# Reading an Antibody Interface, One Mutation at a Time

The target is a response regulator from *Pseudomonas*, possibly a single domain of it.

Target sequence: MENTLVLIIEDEPSLREFLVTLVEDIGGCAVAVDTVDAGLSLLPGQPWNLLVTDVNTPGRGDGWDVAWAAYKQDATLPVLVTSGGNGDLNGTLPPTALFVSKPWSLEQMTALLESRLCRTDAERQHAFQAPEA

Starting antibody Fv, heavy chain (H:) then light chain (L:), each numbered sequentially: VH: DVQLQESGPSLVKPSQTLSLTCSVTGDTIRDGAWSWIRKFPGNRLEYMGYVDYDGDAYYNPSLKSRISITRDTSKNQYYLDLNSVTTEDTATYYCANAPMQYWGQGTLVTVSA VL: DIVLTQSPATLSVTPGNSVSLSCRASQSVLKLLHWYQQKSHESPRLLIKAASIRVSGIPSRFSGSGSGTDFTLSINSVETEDFGMYFCQQGMILPYTFGGGTKLEIK

Computed backbone of the complex, before any changes:
């Protein structure tokens, strides 16, 4: 996992830091921002390996907007979209996105992060090394 | 693999418009954001801007209203227009994908009377 | 705009020796600092993304470190093919900016 860069969009400070810690614990590098608008501005500046976004943050955009922007910018970029609501999907998700309802467990989120980061053919080396513990 | 190639004139006169084309193969430009960068004599690189998946553009404020970046998804090409050029616009121009991972080979454009 | 200051401007090295290149940002860019190599008559080649992540296919003798404002690219046991220009680039704030470059040349 050491060669992965993850963008985290989460407005709740404790949860944001928790997500950063989870990504770092599996060997990834995390960059976290508190709004979708800030996340949208970072998308084109570097090659990301995973986007984790809350649906609702302060500002104009929402998690659906950034999930679609990520897909349209890079159709291979996996996305995790999280919400405290029931996840009724008032909008559509891009094919690369998976919805995860809050609250989620440490075990569930860790498994999702590992799974999403290891899925591409280009990541075969990472997947082979990921069981290291 | 994604490949990008710049094309256009190598010599442009002052006050004219510099127009370049980037041809992209190995991916569709419909599903990405695409950038222009230039390198001046003396090894100074300048990020010029990008056009996104919706066809909207970002421009470096240093270029003010002189720059336009557009695309034609039917030709899988995107374009740079830089108006009112001076000799200070002499540079090697590169196209690249937005995160600047894949670059074209670059084209030297000289602005001279 | 975020100013990136690279030092030294020129580094002369005998192949087999190790070197470090510095990049300093005028304000924090978190880890969003990238390193490129550009050889004569070639386009820039991304080496390291996000301060320390080696891009696929880049030799293990290249490594990067730093966060915030102070960043280092290290090359262990320089090879003859490593000579050329090295640029840092920040992806934190538009417009993205580049450092002035370090020229790595044979001693």
């Amino acid at each position: 996992m050491e060669n992965t860069l993850v963008l985290i969009i989460e407005d709740e400070p404790s949860l944001r830091e928790f997500l950063v810690t989870l990504v770092e614990d599996i060997g990834g590098c995390a960059v976290a921002v508190d709004t979708v608008d800030a996340g949208l501005s970072l998308l084109p500046g570097q090659p990301w390996n995973l986007l984790v976004t809350d649906v609702n943050t302060p500002g104009r955009g929402d998690g659906w907007d950034v999930a679609w922007a990520a897909y349209k910018q890079d159709a291979t970029l996996p996305v995790l979209v999280t919400s405290g609501g029931n996840g009724d999907l008032n909008g559509t998700l891009p094919p690369t996105a998976l919805f995860v309802s809050k609250p989620w467990s440490l075990e569930q989120m860790t498994a999702l992060l590992e799974s999403r980061l290891c899925r591409t053919d280009a990541e075969r080396q990472h997947a082979f090394q990921a069981p290291e513990a | 693999d994604v490949q990008l190639q710049e094309s256009g004139p190598s010599l442009v006169k002052p006050s004219q418009t510099l127009s370049l084309t980037c041809s992209v193969t190995g991916d569709t430009i419909r599903d990405g954001a695409w950038s222009w960068i230039r390198k001046f004599p003396g090894n100074r690189l300048e990020y010029m801007g990008y056009v996104d998946y919706d066809g909207d553009a970002y421009y470096n404020p240093s270029l003010k209203s002189r720059i336009s970046i557009t695309r034609d998804t039917s030709k899988n090409q995107y374009y740079l227009d830089l108006n009112s050029v001076t000799t200070e616009d002499t540079a090697t121009y590169y196209c690249a994908n937005a995160p600047m991972q894949y670059w074209g080979q670059g084209t030297l454009v000289t602005v001279s009377a | 705009d975020i100013v990136l200051t690279q030092s030294p401007a020129t580094l002369s090295v005998t192949p087999g020796n190790s070197v470090s290149l510095s990049c300093r940002a005028s304000q924090s860019v978190l880890k969003l600092l990238h390193w490129y190599q550009q050889k004569s008559h070639e386009s820039p080649r991304l080496l390291i993304k996000a301060a320390s992540i080696r891009v696929s296919g880049i030799p293990s003798r290249f490594s990067g470190s730093g966060s915030g404002t102070d960043f280092t690219l290290s090359i262990n046991s320089v090879e003859t093919e490593d000579f050329g220009m090295y640029f840092c680039q920040q992806g934190m704030i538009l417009p993205y900016t580049f450092g002035g470059g370090t020229k790595l040349e044979i001693k």

Every structure and every binding effect described here is computed from predicted models; none has been measured.

## Heavy-chain CDR3 and light-chain CDR1

What happens if a proline at the interface gives way to a charged residue? Take H:P99R, in CDR-H3. This mutation is predicted to diminish binding greatly, so the starting design remains the current lead. There, H:P99 rests against the target's Q46 and P47. With arginine, the model finds no dependable placement against the target. A likely reason is that a long, charged side chain suits this spot less well than a compact, nonpolar one.

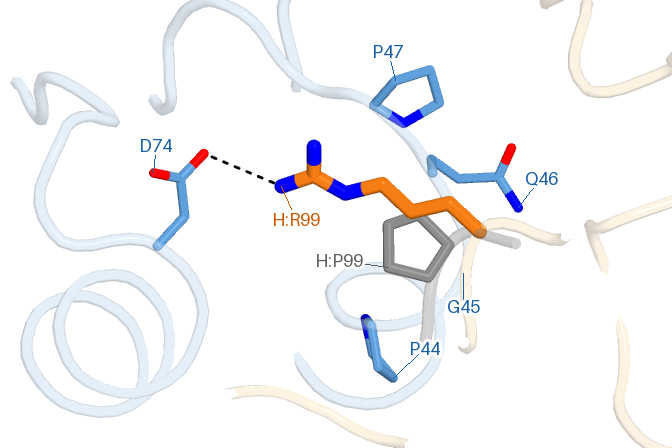
Close-up of H:P99R near the target's P44, G45, Q46, P47 and D74, with the old side chain in gray, the new one in orange and the target's residues in blue. Only one of the repeated predictions is pictured each time, with dashes for its possible hydrogen bonds; the text follows the consensus of the predictions, so the two can differ.

Now turn to CDR-L1. Can a tyrosine do the work of a histidine in L:H34Y? The mutant is predicted to bind far more weakly, and the lead is unchanged. L:H34 hydrogen-bonds to the backbone of the target's G45 and to Q46, and also lies against Q46. The tyrosine mutant has no reliable modelled pose in which to look for replacements. Perhaps the larger aromatic ring is hard to accommodate here.

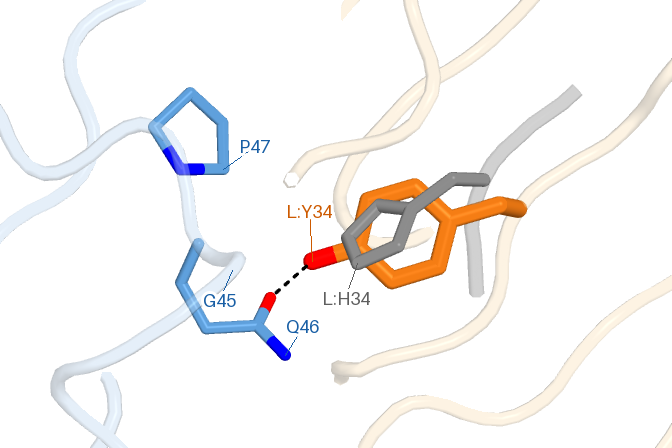
Close-up of L:H34Y with the target's G45, Q46 and P47.

Back to H:99. If charge were the only difficulty, would an uncharged side chain be accepted, as in H:P99M? This mutation is still predicted to diminish binding, though less severely than arginine did, and it is not kept. Methionine touches the same two target residues, Q46 and P47. The losses are elsewhere: H:Y50 leaves P44, L:H34 loses its hydrogen bond to the backbone of G45, and L:Y96 loses one to the backbone of S41. Methionine's longer, more flexible chain may disturb the surroundings even while its own contacts survive.

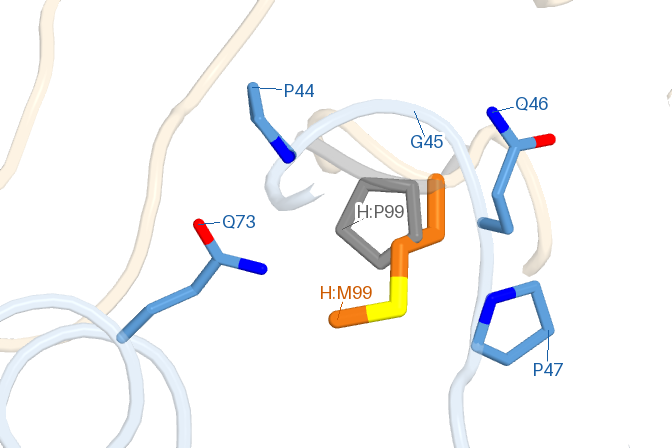
Close-up of H:P99M with the target's P44, G45, Q46, P47 and Q73.

How much can depend on where a side chain branches? L:L32I, in CDR-L1, swaps leucine for its isomer. The predicted effect is a large loss of binding, and the current lead stands. L:L32 sits among the target's V31, L42, Q46 and W48, a mostly nonpolar group. Isoleucine is just as nonpolar and the same size, yet the mutant has no trustworthy modelled pose. Shape, then, is the likelier issue than polarity.

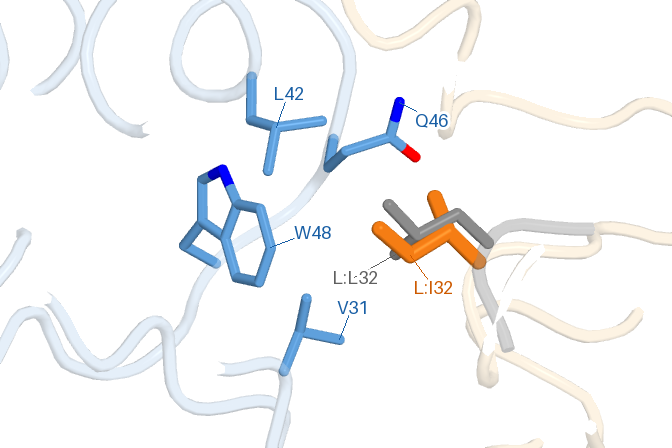
Close-up of L:L32I with the target's V31, L42, Q46 and W48.

Next, L:34 again, this time with a side chain that cannot hydrogen-bond at all. Does L:H34L cost the interface? No: the mutation is predicted to boost binding, and the mutant becomes the current lead. Leucine gives up both histidine hydrogen bonds but still lies against the target's Q46. Around it, L:K49 reaches L5 and the backbone of L:A50 hydrogen-bonds to Q46, while three contacts disappear: H:Y50 with P44, the L:K31 salt bridge with E24, and the L:G91 backbone hydrogen bond to Q46. A plausible reading is that a nonpolar side chain of moderate size suits this position better than a polar one.

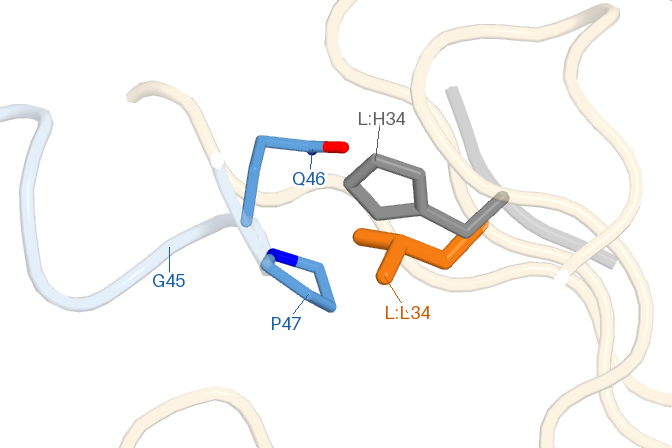
Close-up of L:H34L with the target's G45, Q46 and P47.

## Light-chain CDR3 and its heavy-chain counterpart

L:G91, in CDR-L3, has no side chain and only grazes the target's G45 and Q46. Would a large aromatic make more of the position? The mutation L:G91Y is predicted to diminish binding greatly, and it is dropped. No reliable pose emerges for the mutant. With glycine already close to the target, there may simply be too little room for a ring.

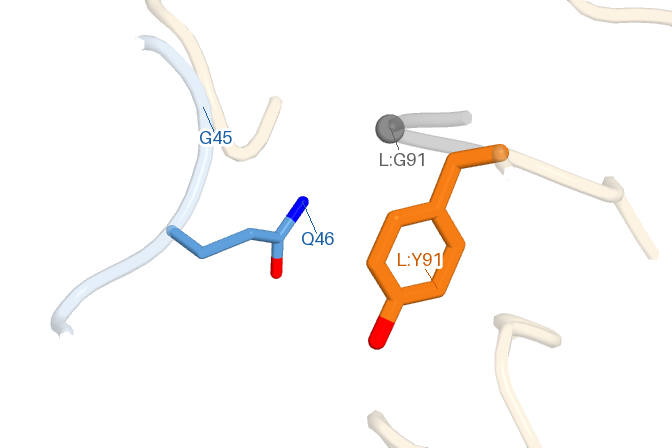
Close-up of L:G91Y with the target's G45 and Q46.

Across in CDR-H3, H:Q101 lies against the target's P47. Tryptophan often sits well beside proline, so what does H:Q101W do? Binding is predicted to fall sharply, and the current lead holds. Yet the tryptophan keeps the contact with P47, and both H:P99 and L:Y96 now touch P44. Nothing in these contacts explains the loss. The lesson is a caution: a longer contact list does not guarantee a better prediction.

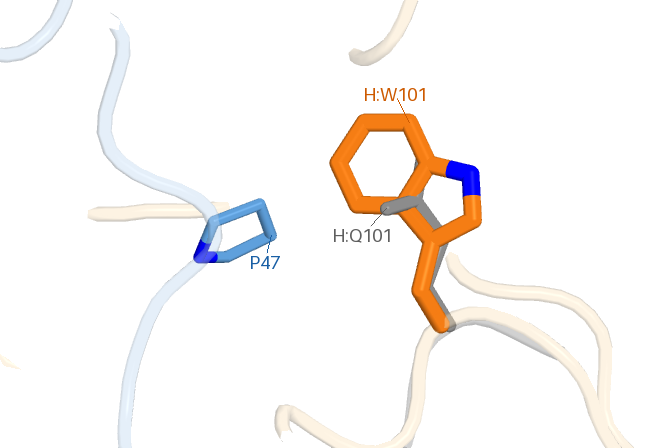
Close-up of H:Q101W with the target's P47.

What if the larger aromatic goes where an aromatic already sits, as in L:Y96W in CDR-L3? Here the mutation is predicted to boost binding, and it is carried forward into a new current lead. L:Y96 rests on the target's G45; the tryptophan covers P44 as well. Nearby, H:P99 also reaches P44, and the backbone of H:A98 gains a hydrogen bond to Q73, while H:A98 leaves P44 and H:Q101 leaves P47. The broader aromatic surface against proline and glycine probably helps.

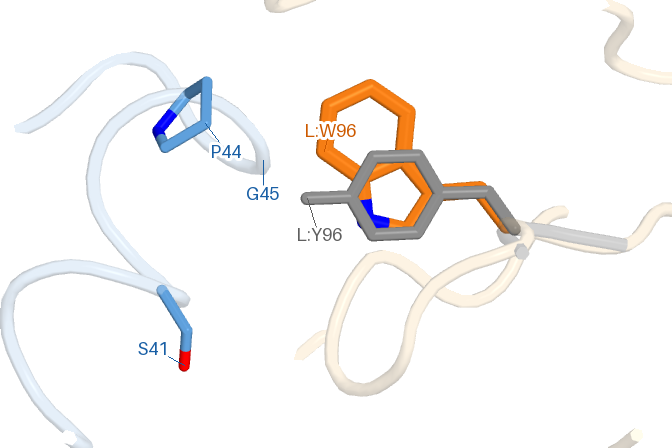
Close-up of L:Y96W with the target's S41, P44 and G45.

## Light-chain loops along the target's strands

L:I53, in CDR-L2, touches the target's N3, L5 and C29. Does this spot need a greasy side chain, or will a small polar one do? Try L:I53S. The mutant is predicted to bind much more weakly, leaving the lead in place. Serine still touches N3 but loses L5 and C29. That fits a simple inference: serine is too small and too polar to replace the nonpolar contact.

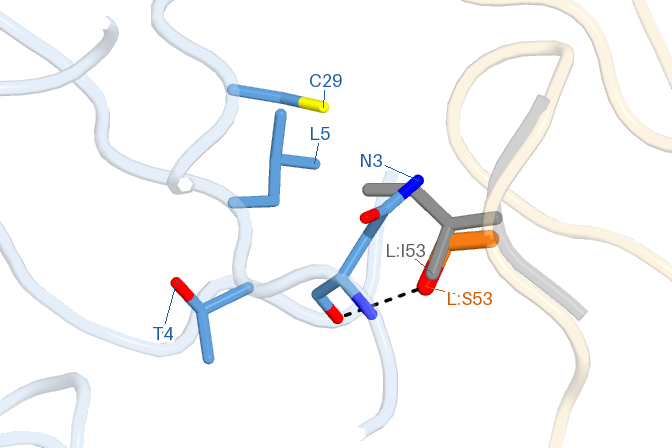
Close-up of L:I53S with the target's N3, T4, L5 and C29.

If less is harmful there, is more helpful? L:I53W tests the other extreme, and it too is predicted to diminish binding greatly; the mutation is discarded. Tryptophan touches N3, T4, G28 and C29 of the target but no longer L5. Even the salt bridge between L:K31 and the target's E24 returns, without rescuing the prediction. The side chain may be too large to settle against L5.

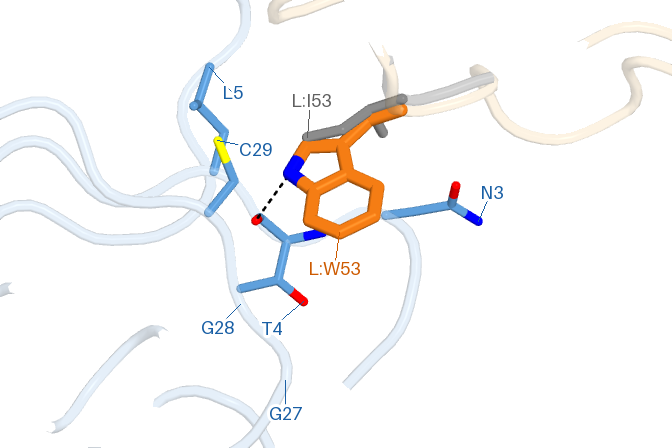
Close-up of L:I53W with the target's N3, T4, L5, G27, G28 and C29.

Could L:91 accept a flexible, charged chain where it refused a ring? With L:G91K the answer is again a large predicted loss of binding, and glycine stays in the lead. The lysine does find a partner, hydrogen-bonding to the backbone of the target's G45 and lying against that residue. Meanwhile the H:A98 backbone hydrogen bond to Q73 and the H:P99 contact with P44 vanish, and the backbone bond of H:G32 shifts from K72 to Q73. One new hydrogen bond seems not to repay the disturbance that a bulky side chain brings.

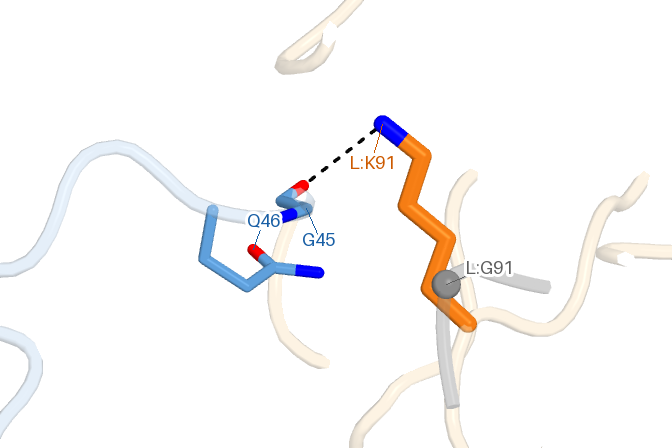
Close-up of L:G91K with the target's G45 and Q46.

How tight is the space around L:A50 in CDR-L2? L:A50V adds just two carbons, and binding is predicted to drop greatly; the mutation goes no further. Alanine lies against the target's L5, and its backbone hydrogen-bonds to Q46. The valine mutant yields no dependable pose. Since valine is also nonpolar, its extra bulk is the more likely problem.

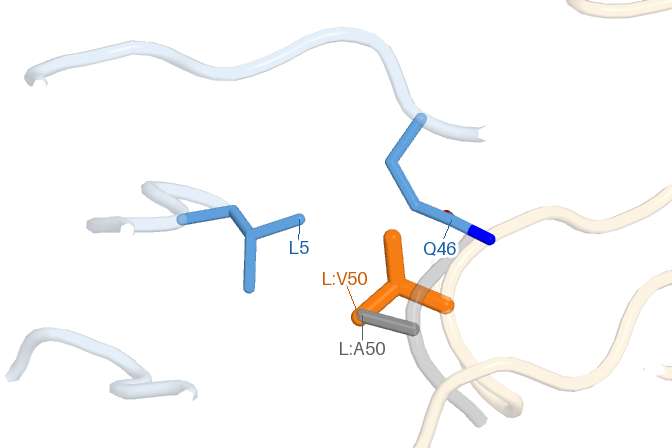
Close-up of L:A50V with the target's L5 and Q46.

Isoleucine failed to replace L:L32. Would a flat ring fare better, as L:L32F? It does not: the predicted loss is again large, and leucine remains. The mutant has no reliable placement among the target's V31, L42, Q46 and W48. Both replacements are nonpolar, so the site appears to be selective about shape, not just greasiness.

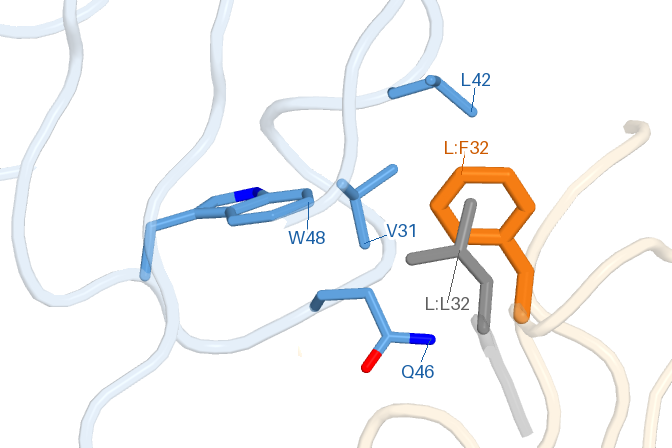
Close-up of L:L32F with the target's V31, L42, Q46 and W48.

At L:53, serine and tryptophan have marked out two extremes. What of a side chain the same size as isoleucine but branched differently, L:I53L? This one is predicted to boost binding, and the mutant is the new current lead. Leucine touches the same target residues, N3, L5 and C29. The backbone of neighboring L:R54 gains a hydrogen bond to N3, while H:Y53 loses its contact with A69. Leucine's shape may simply fit this nonpolar patch a little better.

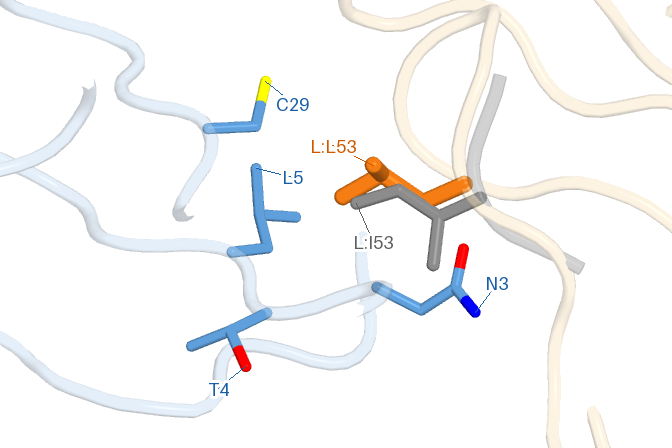
Close-up of L:I53L with the target's N3, T4, L5 and C29.

## The end of light-chain CDR2 and the heavy-chain loops

What does a mutation do where the binder has no lasting contact with the target? L:S56M, in CDR-L2, is predicted to leave binding about unchanged, and the lead is kept. Neither serine nor methionine holds on to any target residue, which probably accounts for the flat result.

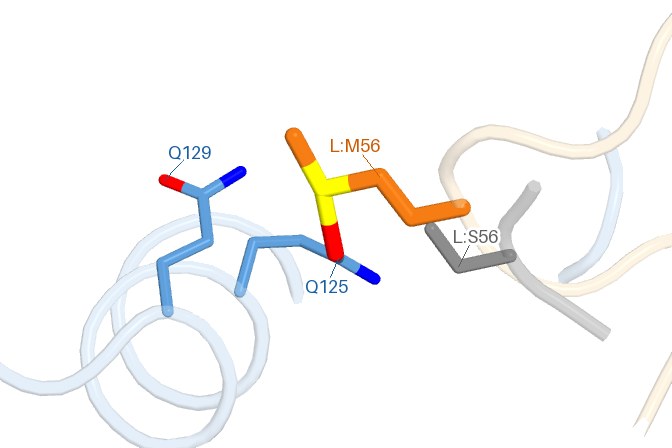
Close-up of L:S56M with the target's Q125 and Q129.

In CDR-H2, H:Y53 lies against the target's K72 and Q73. Can a small polar side chain take its place? H:Y53N is predicted to diminish binding, and tyrosine stays. Asparagine still touches K72 but not Q73, and the backbone hydrogen bond from H:A98 to Q73 goes too. Losing the broad aromatic ring is a reasonable explanation.

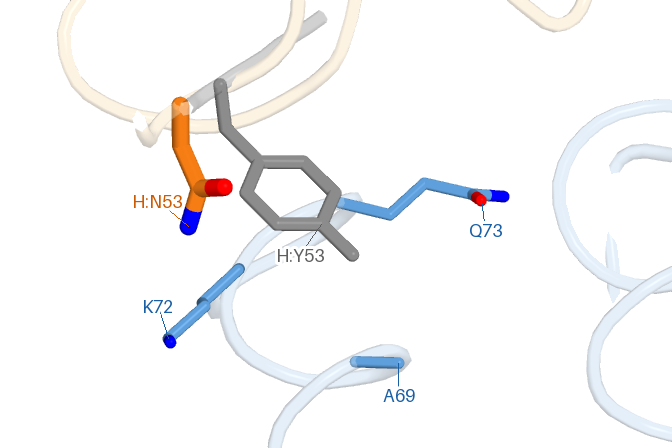
Close-up of H:Y53N with the target's A69, K72 and Q73.

Finally, H:101 once more. Tryptophan did badly there; does the smaller, nonpolar valine in H:Q101V do better? Binding is predicted to stay about the same, so the mutation is not adopted. Valine lies against the target's P47, which glutamine only grazes in the current lead, but L:K49 loses its contact with L5. That gain and loss may roughly cancel.

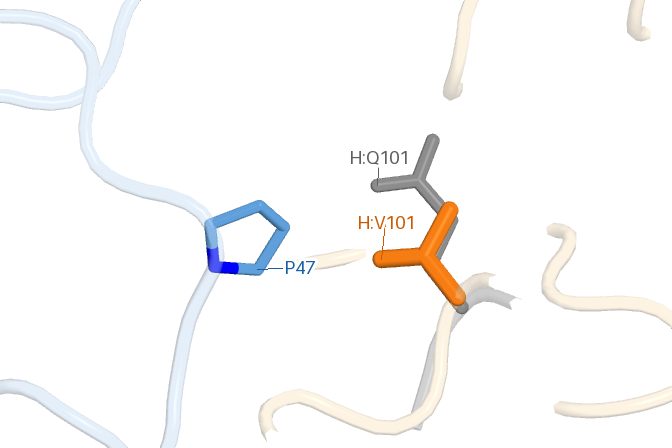
Close-up of H:Q101V with the target's P47.

The best design overall therefore carries three mutations, L:H34L, L:Y96W and L:I53L, and is predicted to bind far better than the starting design.

Final sequence: VH: DVQLQESGPSLVKPSQTLSLTCSVTGDTIRDGAWSWIRKFPGNRLEYMGYVDYDGDAYYNPSLKSRISITRDTSKNQYYLDLNSVTTEDTATYYCANAPMQYWGQGTLVTVSA VL: DIVLTQSPATLSVTPGNSVSLSCRASQSVLKLLLWYQQKSHESPRLLIKAASLRVSGIPSRFSGSGSGTDFTLSINSVETEDFGMYFCQQGMILPWTFGGGTKLEIK

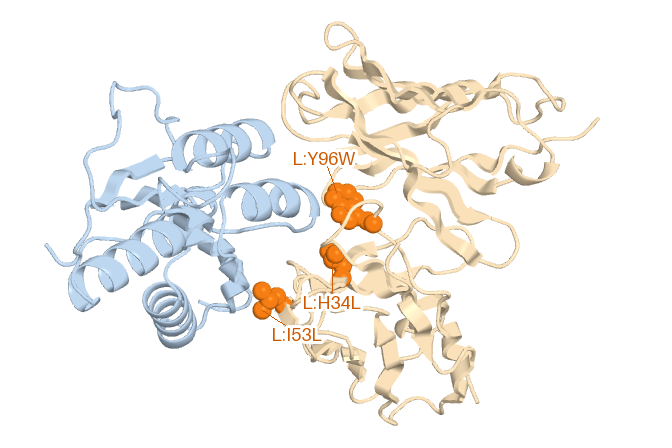
The whole final complex, with the target in pale blue, the binder in pale orange and the side chains that differ from the start as orange spheres.

## What this target wants from a binder

The predictions favor a light chain that lays fitted, mostly nonpolar side chains along the target's N3, L5, C29 and V31 and its 44–48 stretch. Leucine is favored at L:32, L:34 and L:53. At L:32, even isoleucine and phenylalanine are predicted to fail; at L:53, isoleucine is tolerable, but serine and tryptophan are not. At L:34, leucine outdoes histidine despite losing hydrogen bonds, and tyrosine does poorly.

L:96 favors a broad aromatic, tryptophan over tyrosine, against P44 and G45. L:91 and L:50 call for restraint: keep glycine and alanine, because every larger side chain tried there is predicted to be costly.

On the heavy chain, keep proline at H:99, where neither arginine nor methionine serves, and tyrosine rather than asparagine at H:53, facing K72 and Q73. H:101 accepts glutamine or valine but not tryptophan, for reasons the contacts leave open. L:56 seems free to vary, at least to methionine.

L:K49, which hydrogen-bonds to N49 and the backbone of P47, was never varied, so its importance is untested. The salt bridge from L:K31 to E24 is a poor guide: it is absent from the best design and present in a mutant predicted to be much weaker. Above all, avoid bulk where the fit is close, and do not judge a mutation by its number of contacts alone.